The starting design was a 64-residue helical minibinder set against the RNA 2',3'-cyclic phosphodiesterase of Archaeoglobus fulgidus. All structures and binding effects described here were computed from modelled interfaces, not measured.

Target sequence: MRLFVAVDVDDSIREKVKPILKELSGVSGVKAVEPENLHITLLFLGEVGEEKLARIEERLSEVTFQPFKISFEGVGAFPNPGSPRVVWIGVKEEGELTRLANSVYEKLKKLGFRRDKDFKAHLTVGRVKRKNPEVADIVRKYSSESFGEMEVRDFRLKQSILTPKGPIYKDLRVFE

Starting binder: MKKLTPEEEAEALRVFEERKDELPGLTFKDVYREFVKSGQKVKHFENFLDDYYDEQAEAGRLFN

Structure prediction before any mutation:
């Protein structure tokens, strides 16, 4: 099973992001994220044997946090707007989301899970399959756009299932 | 885990080799193992390859 830990966006954010998803889906060579798939990844676990699932869930249940606000501002691209592969919305926060991601990592690190880079909050909205200069124009157009704010009240253990029609993300468990 | 036929594996390898310069850091062994587990027909390998690469790259597992 390919597993990851994530925070989903709420319905308010999903509605505010839909217009940029529609715009991206109209750009040749760009695959927009499906609205139901919008999330912030806290930790990617990779391929995990089913026998480890119960222990992962137990460790994740030990993570505690108080609800906190995050906001969604601006659009950028990885590795850069001139040569984009991933188009993302920026996430602004006072460190609570980073602390949550680090807490998840510290609990799962004890089971042998590693991360190669520090947590950097972002909301992926599109993936570039073929170069198209319109991507840079969209990034510039929305570079300071606000997509609202939400309260983070839970995080989820998710399974990634890659299908011929794209990824499906299944919630295995919700943690509050 | 179900095996693909030698002919199906060869087709997947051909697709990988045609695309590998666009997918730095990814090995055929890793993506093919996961593709076989998915149970998809080999005609879907290229789409799986792209989605798998994006997932690994965004997770920070391919670029340093």
């Amino acid at each position: 099973m390919r597993l990851f830990v994530a925070v989903d966006v709420d319905d308010s954010i999903r509605e505010k992001v839909k217009p940029i998803l529609k715009e991206l889906s109209g750009v040749s060579g760009v695959k927009a994220v499906e609205p139901e798939n919008l999330h912030i990844t806290l930790l990617f676990l990779g391929e995990v044997g089913e026998e480890k699932l119960a222990r992962i869930e137990e460790r994740l249940s030990e993570v505690t946090f108080q609800p906190f606000k995050i906001s969604f501002e601006g659009v950028g691209a990885f590795p850069n707007p001139g040569s984009p592969r991933v188009v993302w919305i920026g996430v602004k926060e006072e460190g609570e989301l980073t602390r949550l991601a680090n807490s998840v990592y510290e609990k799962l690190k004890k089971l042998g899970f590693r991360r190669d880079k520090d947590f950097k909050a972002h909301l992926t909205v599109g993936r570039v399959k073929r170069k198209n200069p319109e991507v840079a124009d969209i990034v510039r157009k929305y570079s300071s756009e606000s997509f609202g704010e939400m309260e983070v009240r839970d995080f989820r253990l998710k399974q990634s299932i890659l299908t011929p029609k794209g990824p499906i993300y299944k919630d295995l468990r919700v943690f509050e | 885990m179900k095996k693909l036929t030698p002919e199906e594996e060869a087709e997947a390898l051909r697709v990988f080799e045609e695309r590998k310069d666009e997918l730095p850091g990814l090995t055929f062994k890793d993506v093919y193992r996961e593709f076989v587990k998915s149970g998809q027909k080999v005609k879907h390998f290229e789409n799986f390859l792209d989605d798998y690469y994006d997932e690994q790259a965004e997770a920070g597992r391919l670029f340093n």

The binder's third helix made most of the contacts, lying across target strands rich in positive charge. Its Asp51, Asp54, Glu55 and Glu58 formed salt bridges with the target's Lys31, Lys129, Arg2 and Arg127, while its Phe48 and Tyr52 rested against target Leu162. Each round made substitutions in the best binder so far, called the parent.

In round 1, introducing Gln56 to Phe and Arg61 to Lys decreased the predicted affinity. Arg61 had hydrogen-bonded to the backbone of target Phe44 and Leu45, whereas the lysine paired with target Asp116. The new phenylalanine only grazed target Arg2, so it may have offered little to offset the lost bonds.

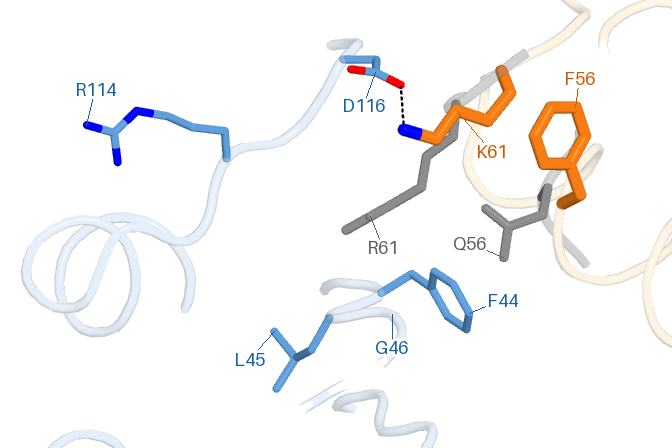
Arg61 to Lys and Gln56 to Phe, with old side chains in gray, new ones in orange, and target residues including Phe44, Leu45 and Asp116 in blue. Here and below, any dashes link polar atoms that lie close in one sampled model; some don't hold up in repeat predictions, and the text doesn't count them.

Judged against the parent, Asp54 to Phe with Arg61 to Gly improved predicted binding in round 2. Position 54 exchanged a salt bridge to target Lys129 for a ring spread over target Arg85, Val86 and Arg127. Arginine has a flat head and a hydrocarbon stem, so even a charged patch can suit an aromatic ring. Gly61 gave up the old side-chain contacts, but its backbone hydrogen-bonded to target Lys117. Both substitutions were carried forward, with their separate contributions unknown.

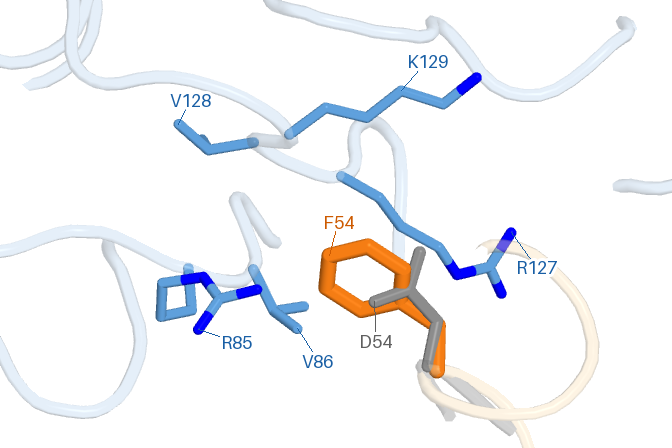
Asp54 to Phe beside target Arg85, Val86, Arg127, Val128 and Lys129.

The short version for round 3, Gln40 to Leu with Gln56 to Glu, was no predicted change. Glu56 turned a hydrogen bond with target Arg2 into a salt bridge, while Leu40 lost the glutamine's hydrogen bond to the backbone of target Leu162. The effects may have cancelled, or both may have been small.

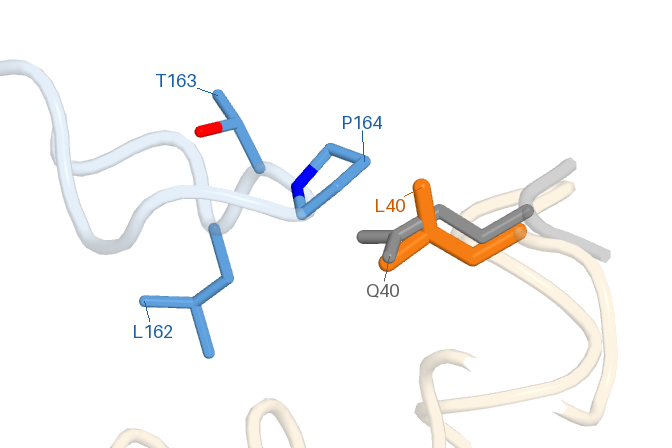
Gln40 to Leu beside target Leu162, Thr163 and Pro164.

Introducing Lys41 to Glu and Phe48 to Tyr in round 4 left the computed affinity about the same. Position 41 had no lasting contact with the target in either form, and both rings at position 48 lay against target Leu162. The parent stayed in place.

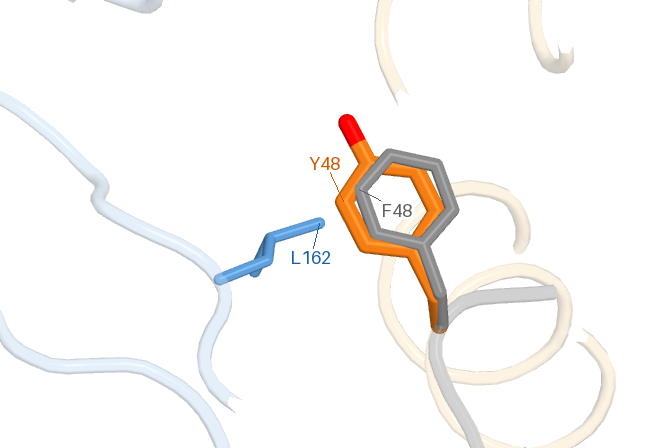
Phe48 to Tyr beside target Leu162.

Compared with the parent, round 5's Glu34 to Asn, Glu55 to Arg and Asn64 to Phe greatly diminished predicted binding. The binder could no longer be placed reliably, so its new contacts could not be read. Glu55 had paired with target Arg2 and hydrogen-bonded to target Ser160. Putting a positive charge there was a plausible cause, although the other substitutions could have contributed.

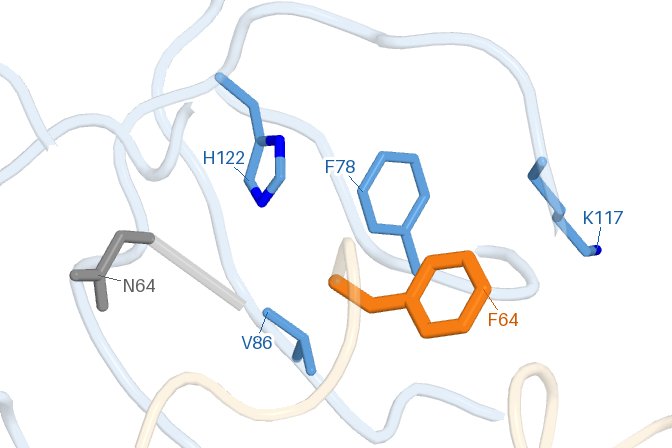
Asn64 to Phe, with the old binder laid onto the new pose, near target Phe78, Val86, Lys117 and His122.

For Ala59 to Gly in round 6, the prediction was slightly better binding. The alanine's methyl group had rested on target Phe44, which the glycine hardly reached. The contacts did not explain this small gain, but Gly59 became part of the parent.

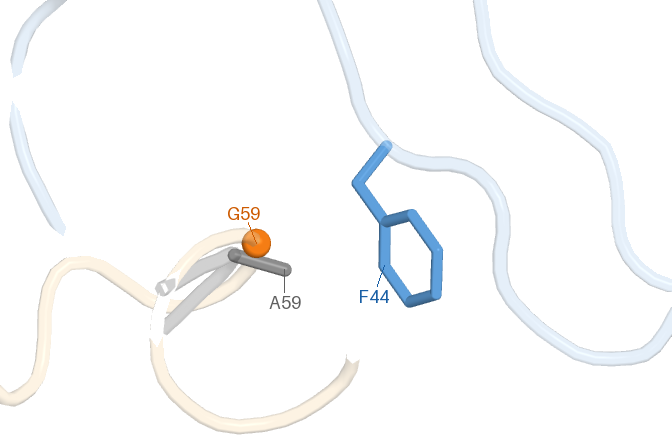
Ala59 to Gly beside target Phe44.

In round 7, introducing Asp50 to Tyr left the modelled affinity essentially unchanged. The aspartate had both touched target Lys129 and formed a salt bridge with it, while the tyrosine simply lay against it. Trading charge for ring surface seemed roughly even, and the substitution was not kept.

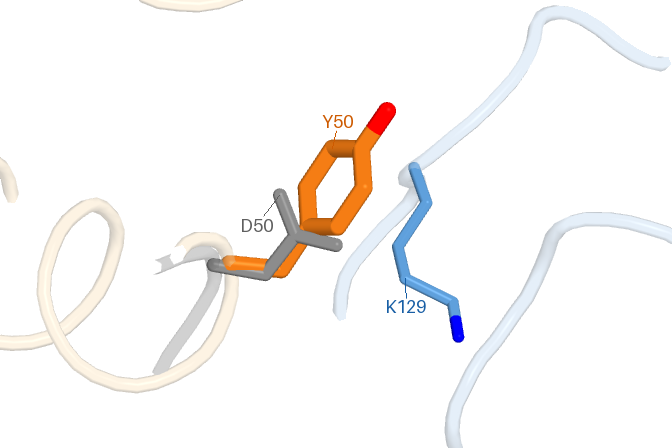
Asp50 to Tyr beside target Lys129.

Judged against the parent, round 8's Asp50 to Tyr, Gln56 to Glu and Gly60 to Arg improved predicted binding. Tyr50 lay along target Lys129, Glu56 replaced a hydrogen bond to target Arg2 with a salt bridge, and Arg60 only brushed target Asp116 and Lys117. The binder's Phe54 also reached target Val128. Tyr50 had been neutral alone, and Glu56 neutral alongside Leu40, so the gain could not be assigned to one substitution. All three were carried forward.

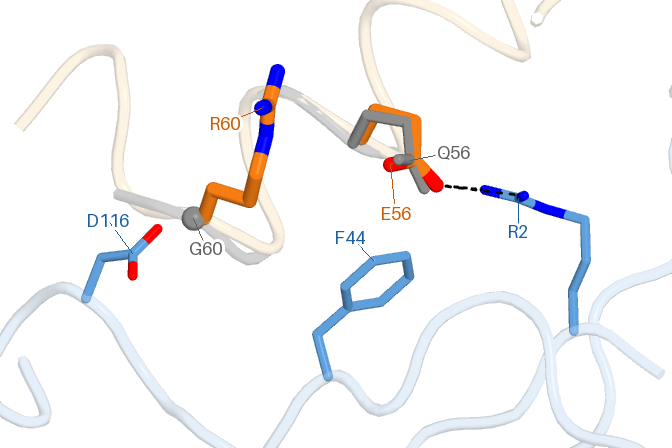
Gln56 to Glu and Gly60 to Arg near target Arg2, Phe44 and Asp116.

The short version for round 9, Gln40 to Met, Tyr50 to Asp and Gly61 to Gln, was worse predicted binding. Gln61 made hydrogen bonds to target Lys117 and Asp118, but Met40 lost the bond to the backbone of target Leu162. Asp50 still touched target Lys129, while the binder's Asp51 lost its salt bridge to target Lys31 and its Phe54 slipped off target Val128. The new loop contacts apparently did not compensate.

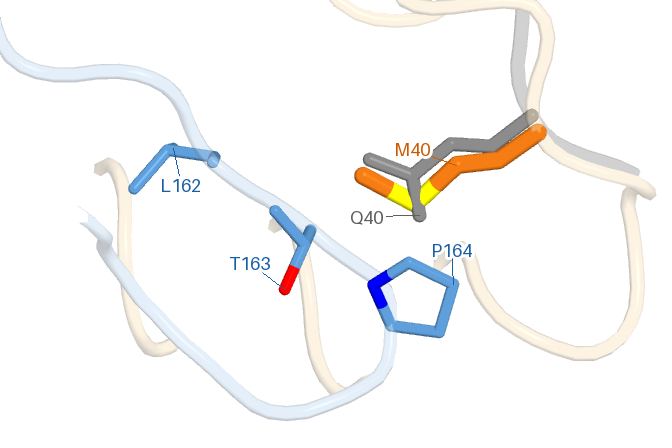
Gln40 to Met beside target Leu162, Thr163 and Pro164.

Introducing His44 to Ser in round 10 made no appreciable difference to the expected affinity. Both side chains touched target Pro164, suggesting that this contact did not need a ring. The parent kept its histidine.

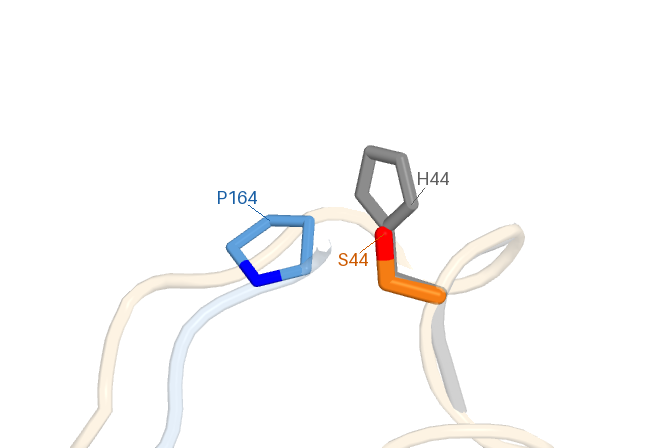
His44 to Ser beside target Pro164.

Relative to the parent, Glu34 to Asn, Phe48 to Met and Glu58 to Trp gave far weaker predicted binding in round 11. Asn34 made only glancing contacts, and Met48 lay along target Leu162 through Pro164. Trp58 reached target Thr41, Phe44 and His122, hydrogen-bonding to the histidine, but gave up the glutamate's hydrogen bond to target Thr124 and salt bridge to target Arg127. A bulky ring probably suited this polar site poorly, though it was not tested alone.

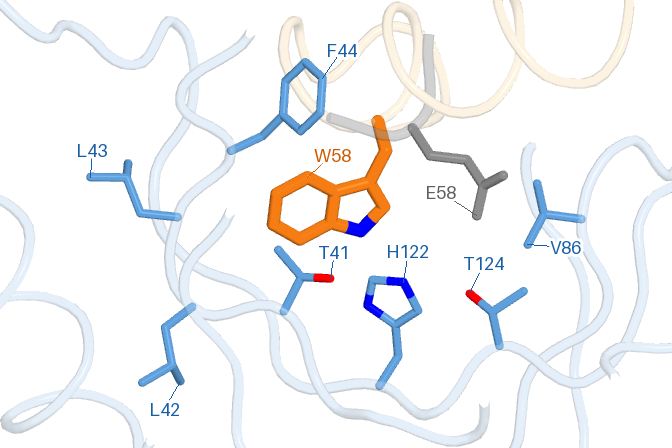
Glu58 to Trp among target residues including Thr41, Phe44, His122 and Thr124.

For Gln40 to Met alone, in round 12, the prediction was no real change, and the parent stood. Methionine lay against target Leu162, Thr163 and Pro164 without the glutamine's backbone hydrogen bond. That bond therefore looked replaceable, which pointed to the other two substitutions as the likelier cause of round 9's decline.

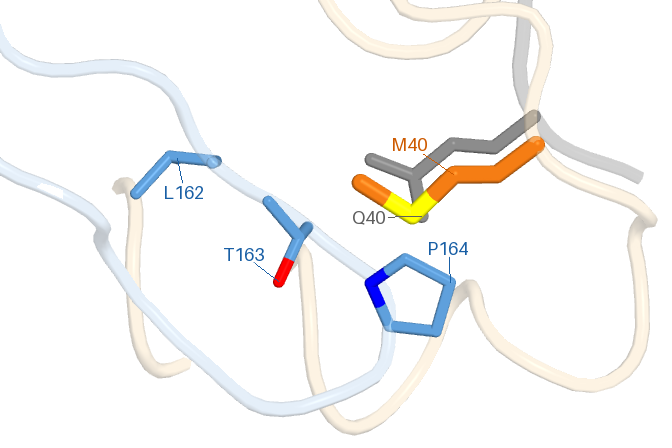
Gln40 to Met with target Leu162, Thr163 and Pro164.

In round 13, introducing Tyr50 to Asp, Tyr53 to Phe and Gly59 to Ala decreased the computed affinity. Asp50 regained its salt bridge to target Lys129, Ala59 again met target Phe44, and either ring at position 53 only skimmed target Arg85. Elsewhere, the binder's Glu22 lost its backbone hydrogen bond to target Arg85, and its Phe54 left target Val128. Both losses had also accompanied the return to Asp50 in round 9, suggesting, without proving, that Tyr50 helped seat this parent.

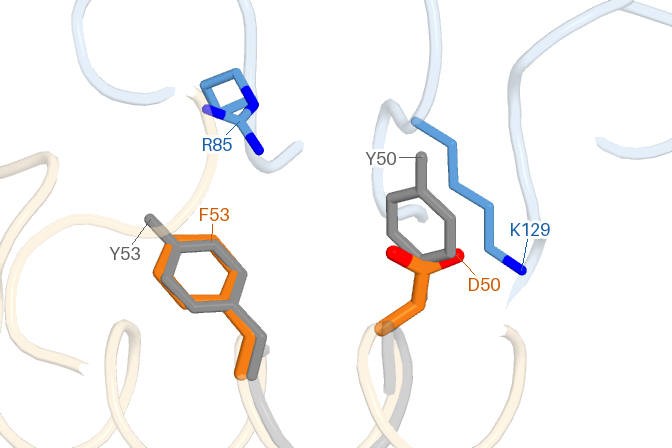
Tyr50 to Asp and Tyr53 to Phe near target Arg85 and Lys129.

Judged against the parent, Glu58 to Met diminished predicted binding in round 14. Methionine touched target Phe78, Val86 and His122 but lacked the glutamate's polar links to target Thr124 and Arg127. As a lone substitution, it gave the clearest evidence that hydrophobic contact was a poor replacement for the acid here.

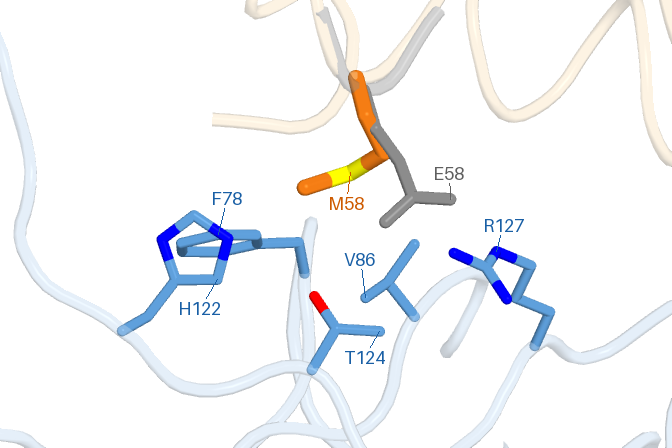
Glu58 to Met among target Phe78, Val86, His122, Thr124 and Arg127.

The short version for round 15, Phe48 to Leu with Glu58 to Asp, was no predicted change, so neither was kept. Leu48 maintained the contact with target Leu162. The shorter Asp58 lost the salt bridge to target Arg127 but hydrogen-bonded to target His122 and Thr124. Read alongside rounds 11 and 14, this suggested that an acid bonded to that threonine mattered more than the salt bridge itself.

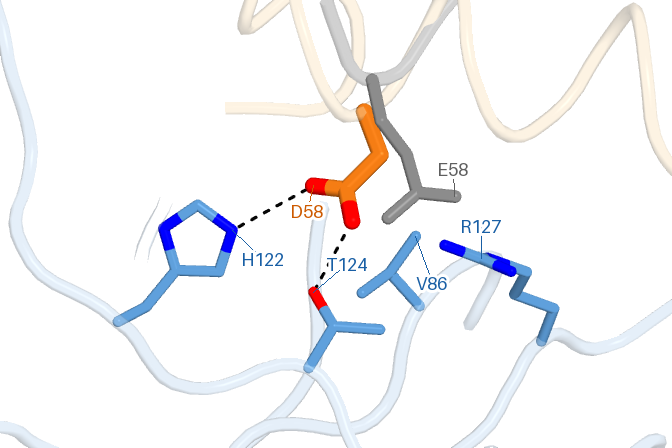
Glu58 to Asp among target Val86, His122, Thr124 and Arg127.

The best design overall came from round 8 and was predicted to bind far better than the start, with a confidently modelled interface. It carried Asp50 to Tyr, Asp54 to Phe, Gln56 to Glu, Ala59 to Gly, Gly60 to Arg and Arg61 to Gly.

Final binder: MKKLTPEEEAEALRVFEERKDELPGLTFKDVYREFVKSGQKVKHFENFLYDYYFEEAEGRGLFN

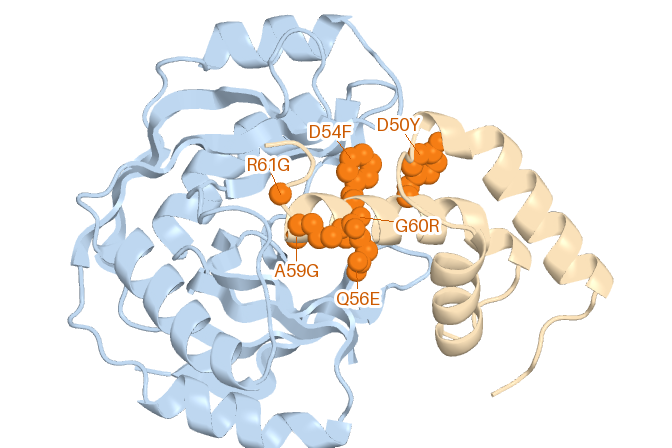
The whole final complex, with the target in pale blue, the binder in pale orange, and side chains that differ from the start as orange spheres.

Against this target, the predictions favored a third helix that combined acids with well-placed rings. The acids sat at binder position 51 facing target Lys31, at 55 and 56 facing target Arg2, and at 58 facing target Thr124. The rings were Phe54, over target Arg85, Val86 and Arg127 through Lys129, and Tyr50 beside that lysine, although each was gained together with other substitutions. Binder positions 48 and 52 covered target Leu162, with Phe, Tyr or Leu apparently serving at 48, and binder Phe63 lay against target Phe78. Glycine was slightly preferred at binder position 59, while 40, 41 and 44 tolerated change. The predictions argued against replacing the acid at 58 with a hydrophobic side chain and, less directly, against a positive charge at 55 or a return to aspartate at 50.